Nanobody mutants against a Lachnospiraceae TipAS domain

The site posed a problem of mixed chemistry: its helices set aromatic and aliphatic side chains among acidic and basic ones, so a binder had to cover nonpolar surface while accommodating the charges nearby. The target was a TipAS antibiotic-recognition domain-containing protein from Lachnospiraceae, and the binder was a nanobody. All structures and binding changes were predicted by computation, and none was confirmed by measurement.

Target sequence: MIRQIIYDDNFDLLAALEEHLRALEDQKTHVDALIALVTKSILTLKGETTMNDKEKFETFKEDIIRRHEEQYGAEVREKYGDEGIDEAHRKIRNMSESDYERFKDLSDEIRKCLEKAVRAGISCDSEEARRIVTLHKDWLCMTWKEYTKAAHQAVASTYISDERFRLYYDRNVSGCAEFLEKAIRCYTGAAE

Starting nanobody: QVQLQESGGGLVQAGGSLRLSCAASGSILSLDPMGWYRQAPGKQRELVAAISSGGGTRYANSVKGRFTISRDNAANTVYLQMNSLKPEDTAVYYCNVEQFFIGYPYIDYWGQGTQVTVSS

Predicted starting complex, target first:
């Protein structure tokens, strides 16, 4: 394997190493910024400085990432891989306050559309179901490194098999998780 | 399931103060962030304030300097101190707590809401 790559195209190997170096440099930059933020938080707790609104929002995002990593990191890294989770962390760190609010609003819009569709008895192969699946794809892409139809189907399966997610979607209208899973399979799996 | 118990709403005159609290309980013990949203009749629900476990915050511009969010991590309880209340603050106030799954669907929980009415 390695010998073939080297003999076939040394330019491809160089490009791969350069990409890895850039990823490492980006990671170092993020760690340095985190150290600076934690340092200022320590000084703020000691009463030696104060944090402005921007710094408070950066602390907000880093706290969420840290707590997610502590509580669920092993679980999600096993399911989605380290690179996927690290990219999701990077995308969250780069969100403005308005980006973060849009992320929440889109999730809420999806849930409300599901509830309306299920109450109205709309079919999971309908145009409205396709619209909901498109909204859900757009929402996933705000944190996902790469979208694939297979990954979308895999996430949809967890909505009916994992009670945490099923109860979330079904909390106001029973059947929303099942509707979403069926709609996703319809619009991602029918061509396969 | 997460269950949210809100308290502290009511009727108050303009210039007055109220303190809201929301206790989270259930099968999920570590919620981050926690906060408050509000919805006035005919308007969209909007952020009021949110706080992370390490003290990071977000505030709506309309409440900065008047409202202070705080939390007790051990009790999974969030508080909103509302000072210098205005008639424009009249709304149903909802507790919101998140269980954020990076790389997975976003999950949040909402309370039933508590009415805050500020008379002029």

Residues were numbered sequentially along each chain, without an antibody numbering scheme. Each mutant was built on the running best, initially the starting nanobody, and its mutations were carried forward only where stated.

1. P33→L was predicted to destabilize the complex severely. In CDR1, the proline had rested against target F60 and I64, whereas the leucine mutant could not be placed reliably on the target. Leucine is also nonpolar, so the compact shape or backbone constraint of proline may have been what counted.

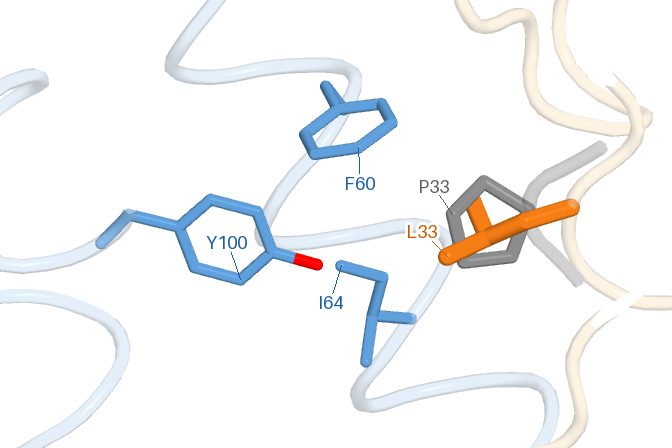
P33→L near target F60, I64 and Y100, with the old side chain in gray, the new one in orange and target residues in blue. Only one of the repeated predictions is pictured each time, with dashes for its possible hydrogen bonds; the text counts only contacts that most of the models share.

2. Carrying P33→H, the binder formed a much weaker predicted interaction than the running best. A polar ring in place of the proline beside target F60 and I64 again left no dependable binding geometry. Two chemically different replacements had fared alike, which suggested limited room or a need for proline's rigidity.

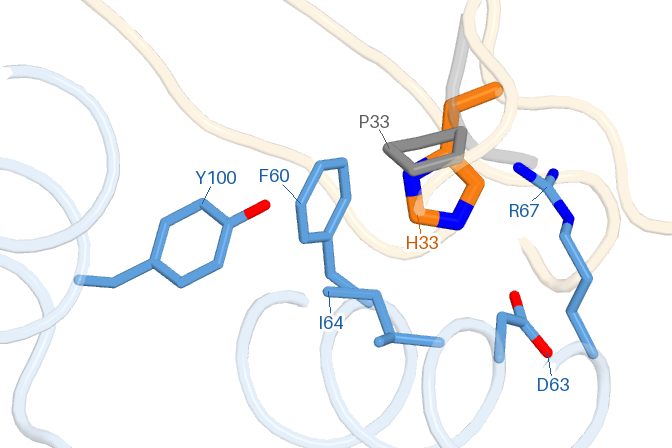
P33→H near target F60, D63, I64 and R67.

3. With G56→V, predicted binding stayed about level with the running best. The CDR2 glycine had only grazed the target, while valine lay against target T59, F60 and D63. However, the backbone hydrogen bond between binder T57 and target K56 disappeared, among other changes, possibly offsetting the added packing.

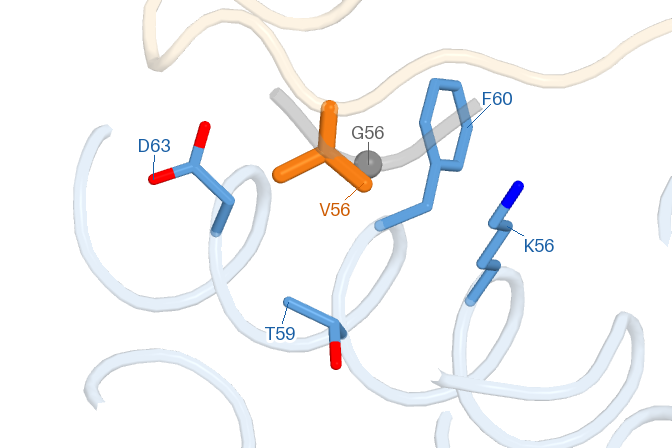
G56→V near target K56, T59, F60 and D63.

4. F100→L left the computed stability of the complex essentially unchanged. This CDR3 phenylalanine had contacted target I64, I92 and F103. Leucine kept target I64 and reached H68 in place of the others, so a smaller hydrophobic side chain appeared adequate.

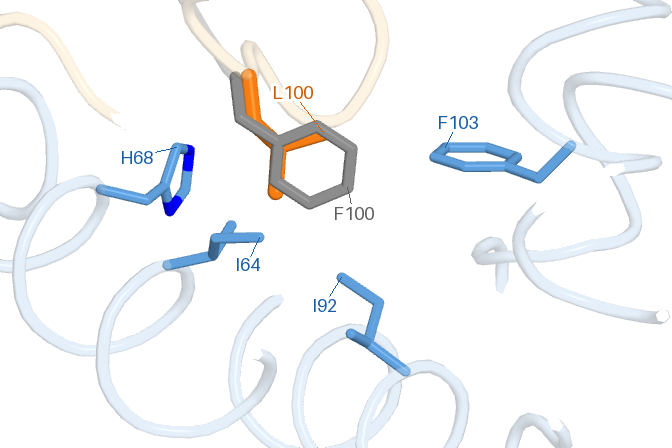
F100→L among target I64, H68, I92 and F103.

5. The binder carrying A50→G + F101→W was predicted to interact more weakly than the running best. Without its methyl group, CDR2 position 50 nearly lost touch with target F60. In CDR3, tryptophan met the same target residues as phenylalanine had: Y72, R164 and F165. The salt bridge from binder R45 to target D108 was also lost. Neither mutation was tried alone, so the cost could not be assigned.

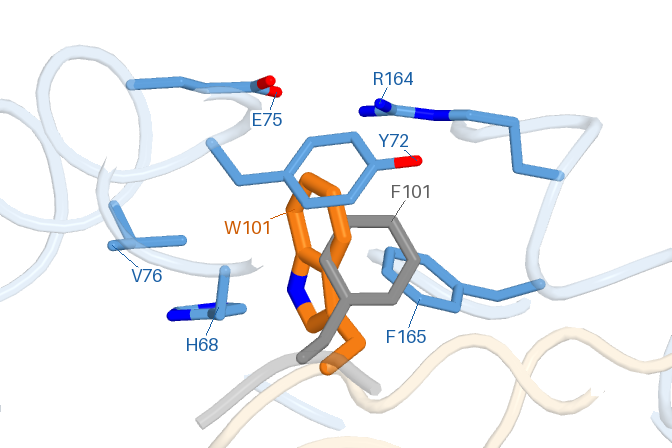
F101→W near target Y72, R164 and F165.

6. For G54→E, modelled binding persisted almost unchanged. The CDR2 glycine had hydrogen-bonded through its backbone to target D63. Glutamate gave up that bond and formed a salt bridge with target R66, but also brought its negative charge close to target D63. Gains and penalties plausibly cancelled.

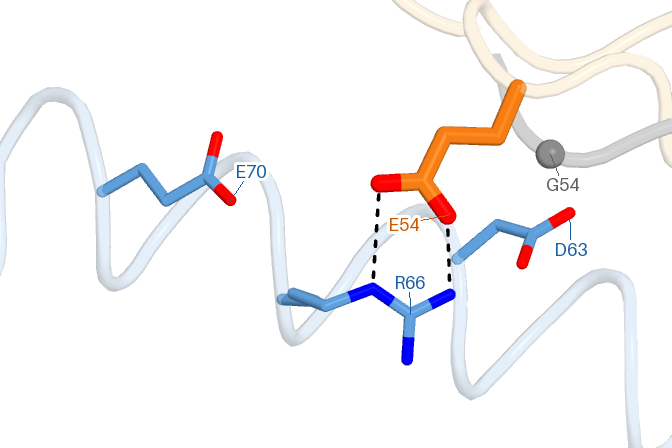
G54→E near target D63, R66 and E70.

7. G103→F stabilized the predicted complex, and the mutant became the running best. Glycine at this CDR3 position had scarcely reached target Y80 and W144. The new ring nestled among target Y80, I85, A88, T143 and W144, and the residue's backbone hydrogen-bonded to target Y159. Filling a vacant, largely nonpolar pocket was the likely source of the gain.

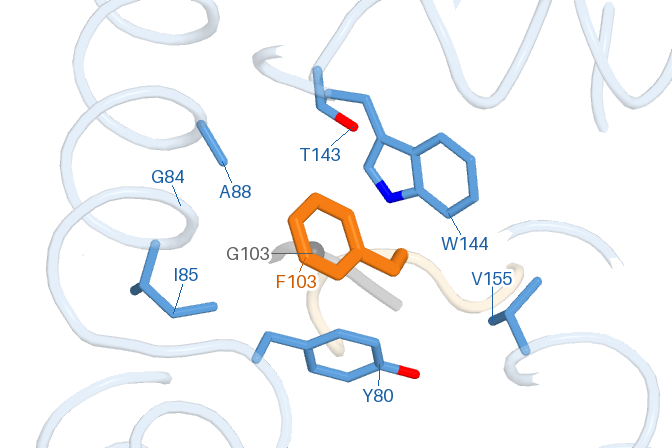
G103→F among target Y80, I85, A88, T143 and W144.

8. Carrying S53→T + Y104→W, the binder had a weaker computed interaction than the running best. In CDR2, threonine lost the serine's hydrogen bond to target R66. In CDR3, tyrosine had hydrogen-bonded to target Y80 and T158; tryptophan made neither bond and traded packing against target V155, T158 and Y159 for E75 and V76. Either loss of polar contacts could have contributed.

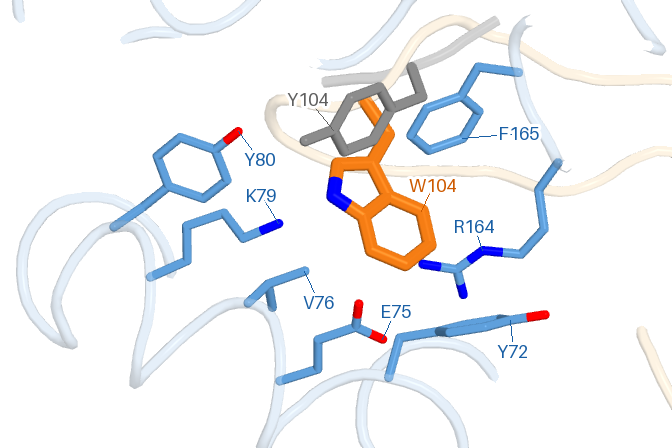
Y104→W near target E75, V76, Y80 and F165.

9. After S30→D + S53→N, predicted binding remained about the same. The CDR1 aspartate turned a marginal contact into a salt bridge with target R67 and a hydrogen bond to target Q71. The CDR2 asparagine leaned on target R67 but lacked the serine's bond to R66, and binder T57 lost its backbone bond to target K56. The pair seemed to exchange polar contacts without net benefit.

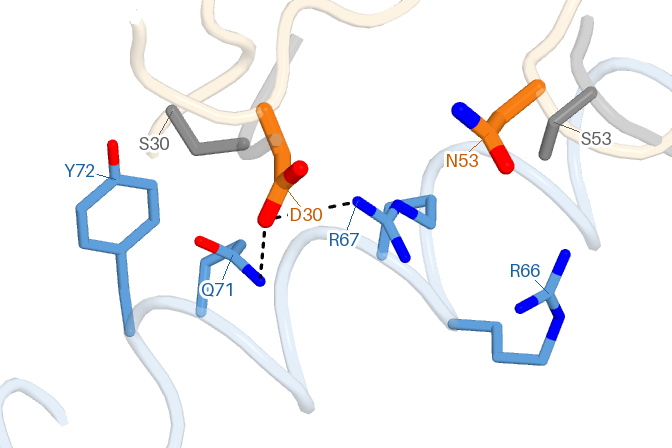
S30→D + S53→N near target R66, R67 and Q71.

10. F103→Y made no appreciable difference to the modelled stability of the complex. Tyrosine stayed against target Y80, I85 and W144 and added G84, while contacts with target A88 and T143 and the backbone bond to Y159 lapsed. The pocket apparently accepted either ring, and phenylalanine was retained.

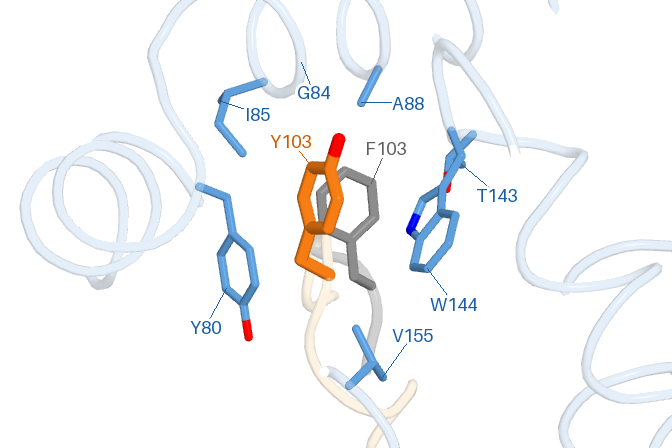
F103→Y among target Y80, G84, I85 and W144.

11. With I51→Y + S52→A, the binder was predicted to interact far more weakly than the running best. In CDR2, isoleucine had only brushed target F60, but serine had contacted target F60 and hydrogen-bonded to D63. Neither replacement kept a consistent contact, and the binder shifted on the target. The missing hydroxyl, a loop distorted by the bulky tyrosine, or both could have been responsible.

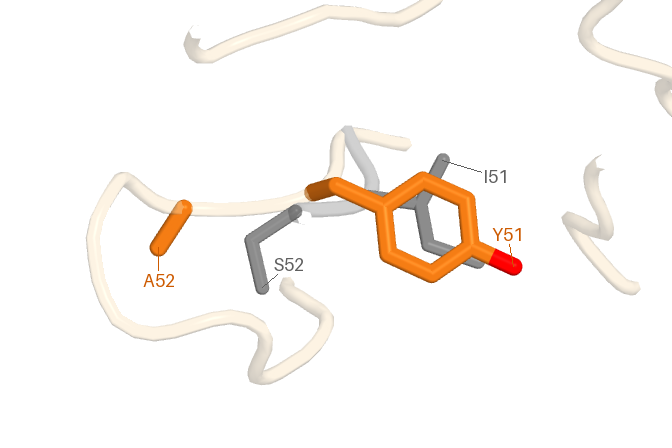
I51→Y + S52→A, with the old binder superimposed on the new pose.

12. For R58→Y, predicted binding improved, and the mutation joined G103→F in the running best. The CDR2 arginine had lain against target F57, F60 and Y100, with its positive charge near target K104. Tyrosine preserved those aromatic contacts and added packing against target E97 and E101. A neutral ring probably suited this patch by covering it without repelling the lysine.

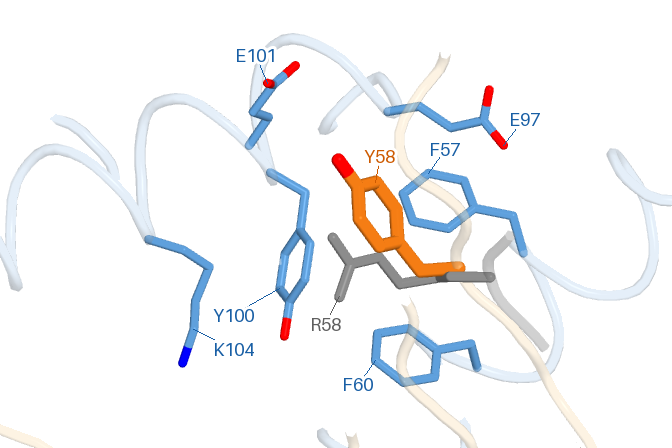
R58→Y near target F57, F60, Y100 and K104.

13. I102→V + Y104→H stabilized the computed complex, and both CDR3 mutations entered the running best. Valine kept the backbone hydrogen bond and packing with target H68, and touched target V76 instead of I85, A88 and H89. Histidine remained against target Y80, Y159 and F165, hydrogen-bonding to Y80 and T158 where tyrosine had bonded to K79 and Y80. The smaller side chains may have seated the loop better, but their contributions were not separated.

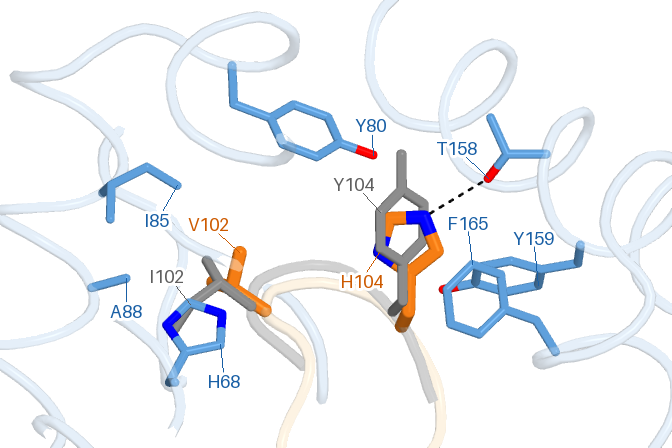
I102→V + Y104→H near target H68, Y80, T158, Y159 and F165.

14. Carrying H104→F, the binder formed a weaker predicted interaction than the running best. Phenylalanine still lay against target Y80, Y159 and F165, but could not reproduce the histidine's hydrogen bonds to target Y80 and T158. Binder F103 also lost its backbone bond to target Y159. This suggested that position 104 needed suitably placed polar atoms as well as a ring.

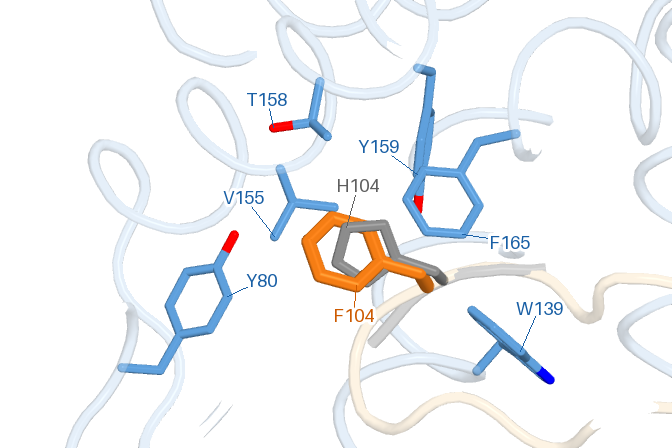
H104→F near target Y80, V155, T158, Y159 and F165.

15. When F103→Y was repeated on the updated running best, computed binding held roughly steady. Tyrosine kept its packing with target Y80 and W144 and hydrogen-bonded to the backbone of target G84, but lost contact with target A88 and T143. The extra bond brought no evident advantage, and phenylalanine stayed.

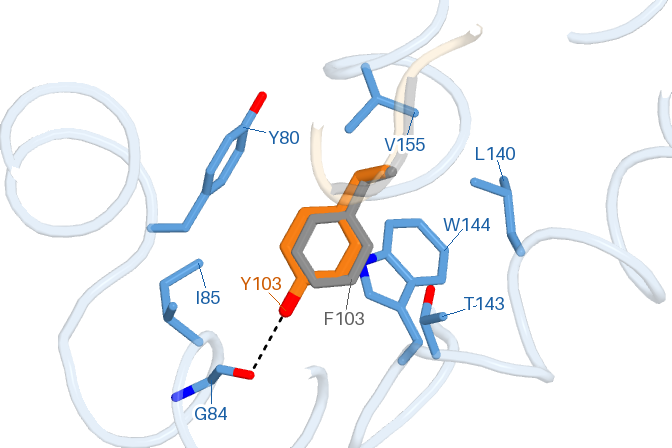
F103→Y near target Y80, G84, T143 and W144.

16. F101→L strongly destabilized the predicted complex. The CDR3 phenylalanine had spanned target Y72, E75, V76 and F165, of which leucine reached only Y72 and F165. Binder V102 also parted from target V76, and binder I107 from target F165. The broad, flat ring may therefore have supported its neighbors' packing as well as its own.

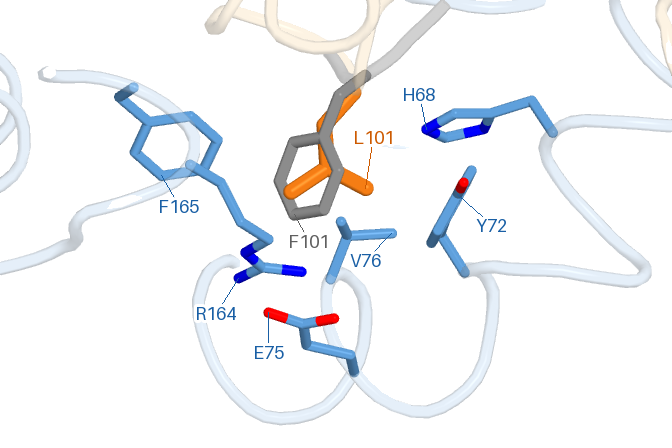
F101→L near target Y72, E75, V76 and F165.

17. The binder carrying F100→S had a weaker modelled interaction than the running best. Phenylalanine had sat among target I64, H68, I92 and F103, whereas serine made only glancing contact with target H68 and Y72. Since leucine had been tolerated in an earlier background, the loss pointed to a need for nonpolar bulk more than for aromaticity.

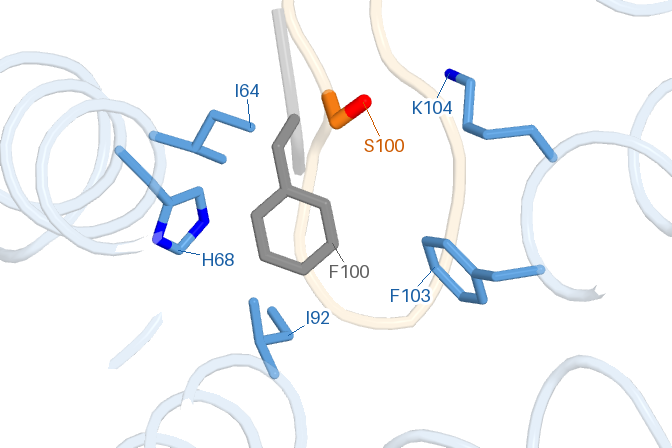
F100→S among target I64, H68, I92 and F103.

18. With G54→V, predicted binding deteriorated sharply. The glycine's backbone bond to target D63 vanished, valine found no lasting contact, and the binder moved, separating its P33 from target F60. Glutamate had been tolerated here earlier, so glycine did not seem indispensable. Valine's branching next to the backbone may have strained the loop, with no salt bridge to compensate.

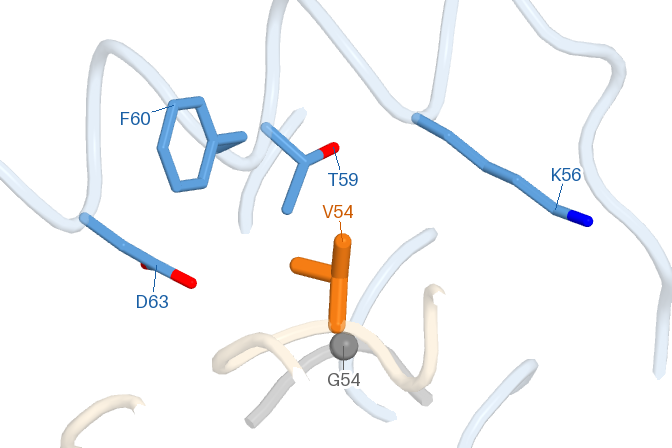
G54→V near target K56, T59, F60 and D63, with the old binder superimposed on the new pose.

The best design overall was mutant 13, which carried R58→Y + I102→V + G103→F + Y104→H. It was predicted to bind far better than the starting nanobody, and its interface was modelled with confidence.

Final nanobody: QVQLQESGGGLVQAGGSLRLSCAASGSILSLDPMGWYRQAPGKQRELVAAISSGGGTYYANSVKGRFTISRDNAANTVYLQMNSLKPEDTAVYYCNVEQFFVFHPYIDYWGQGTQVTVSS

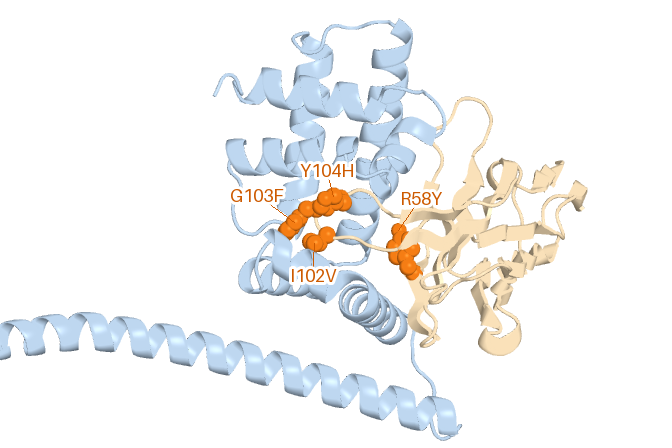
The whole final complex, with the target in pale blue, the binder in pale orange and the side chains that differ from the start as orange spheres.

The predictions favored a binder whose CDR3 laid a run of mostly hydrophobic side chains against the target. Binder position 100 called for nonpolar bulk, F or L, beside target I64, and position 101 for an aromatic ring across target Y72 and F165. At binder position 103, F or Y filled the pocket by target Y80 and W144. Binder position 104 did best with a ring that hydrogen-bonded to target Y80 and T158, namely histidine, accompanied by valine at 102. Outside CDR3, the predictions favored a neutral aromatic residue at binder position 58 near target K104, proline at 33 against target F60, and a CDR2 loop that stayed in contact with target D63.

The predictions argued against larger residues at binder position 33, valine at 54, serine at 100, leucine at 101 and a purely nonpolar ring at 104. A50→G + F101→W, S53→T + Y104→W and I51→Y + S52→A were disfavored as pairs. Mutants that added salt bridges to target R66 or R67 brought no net predicted gain.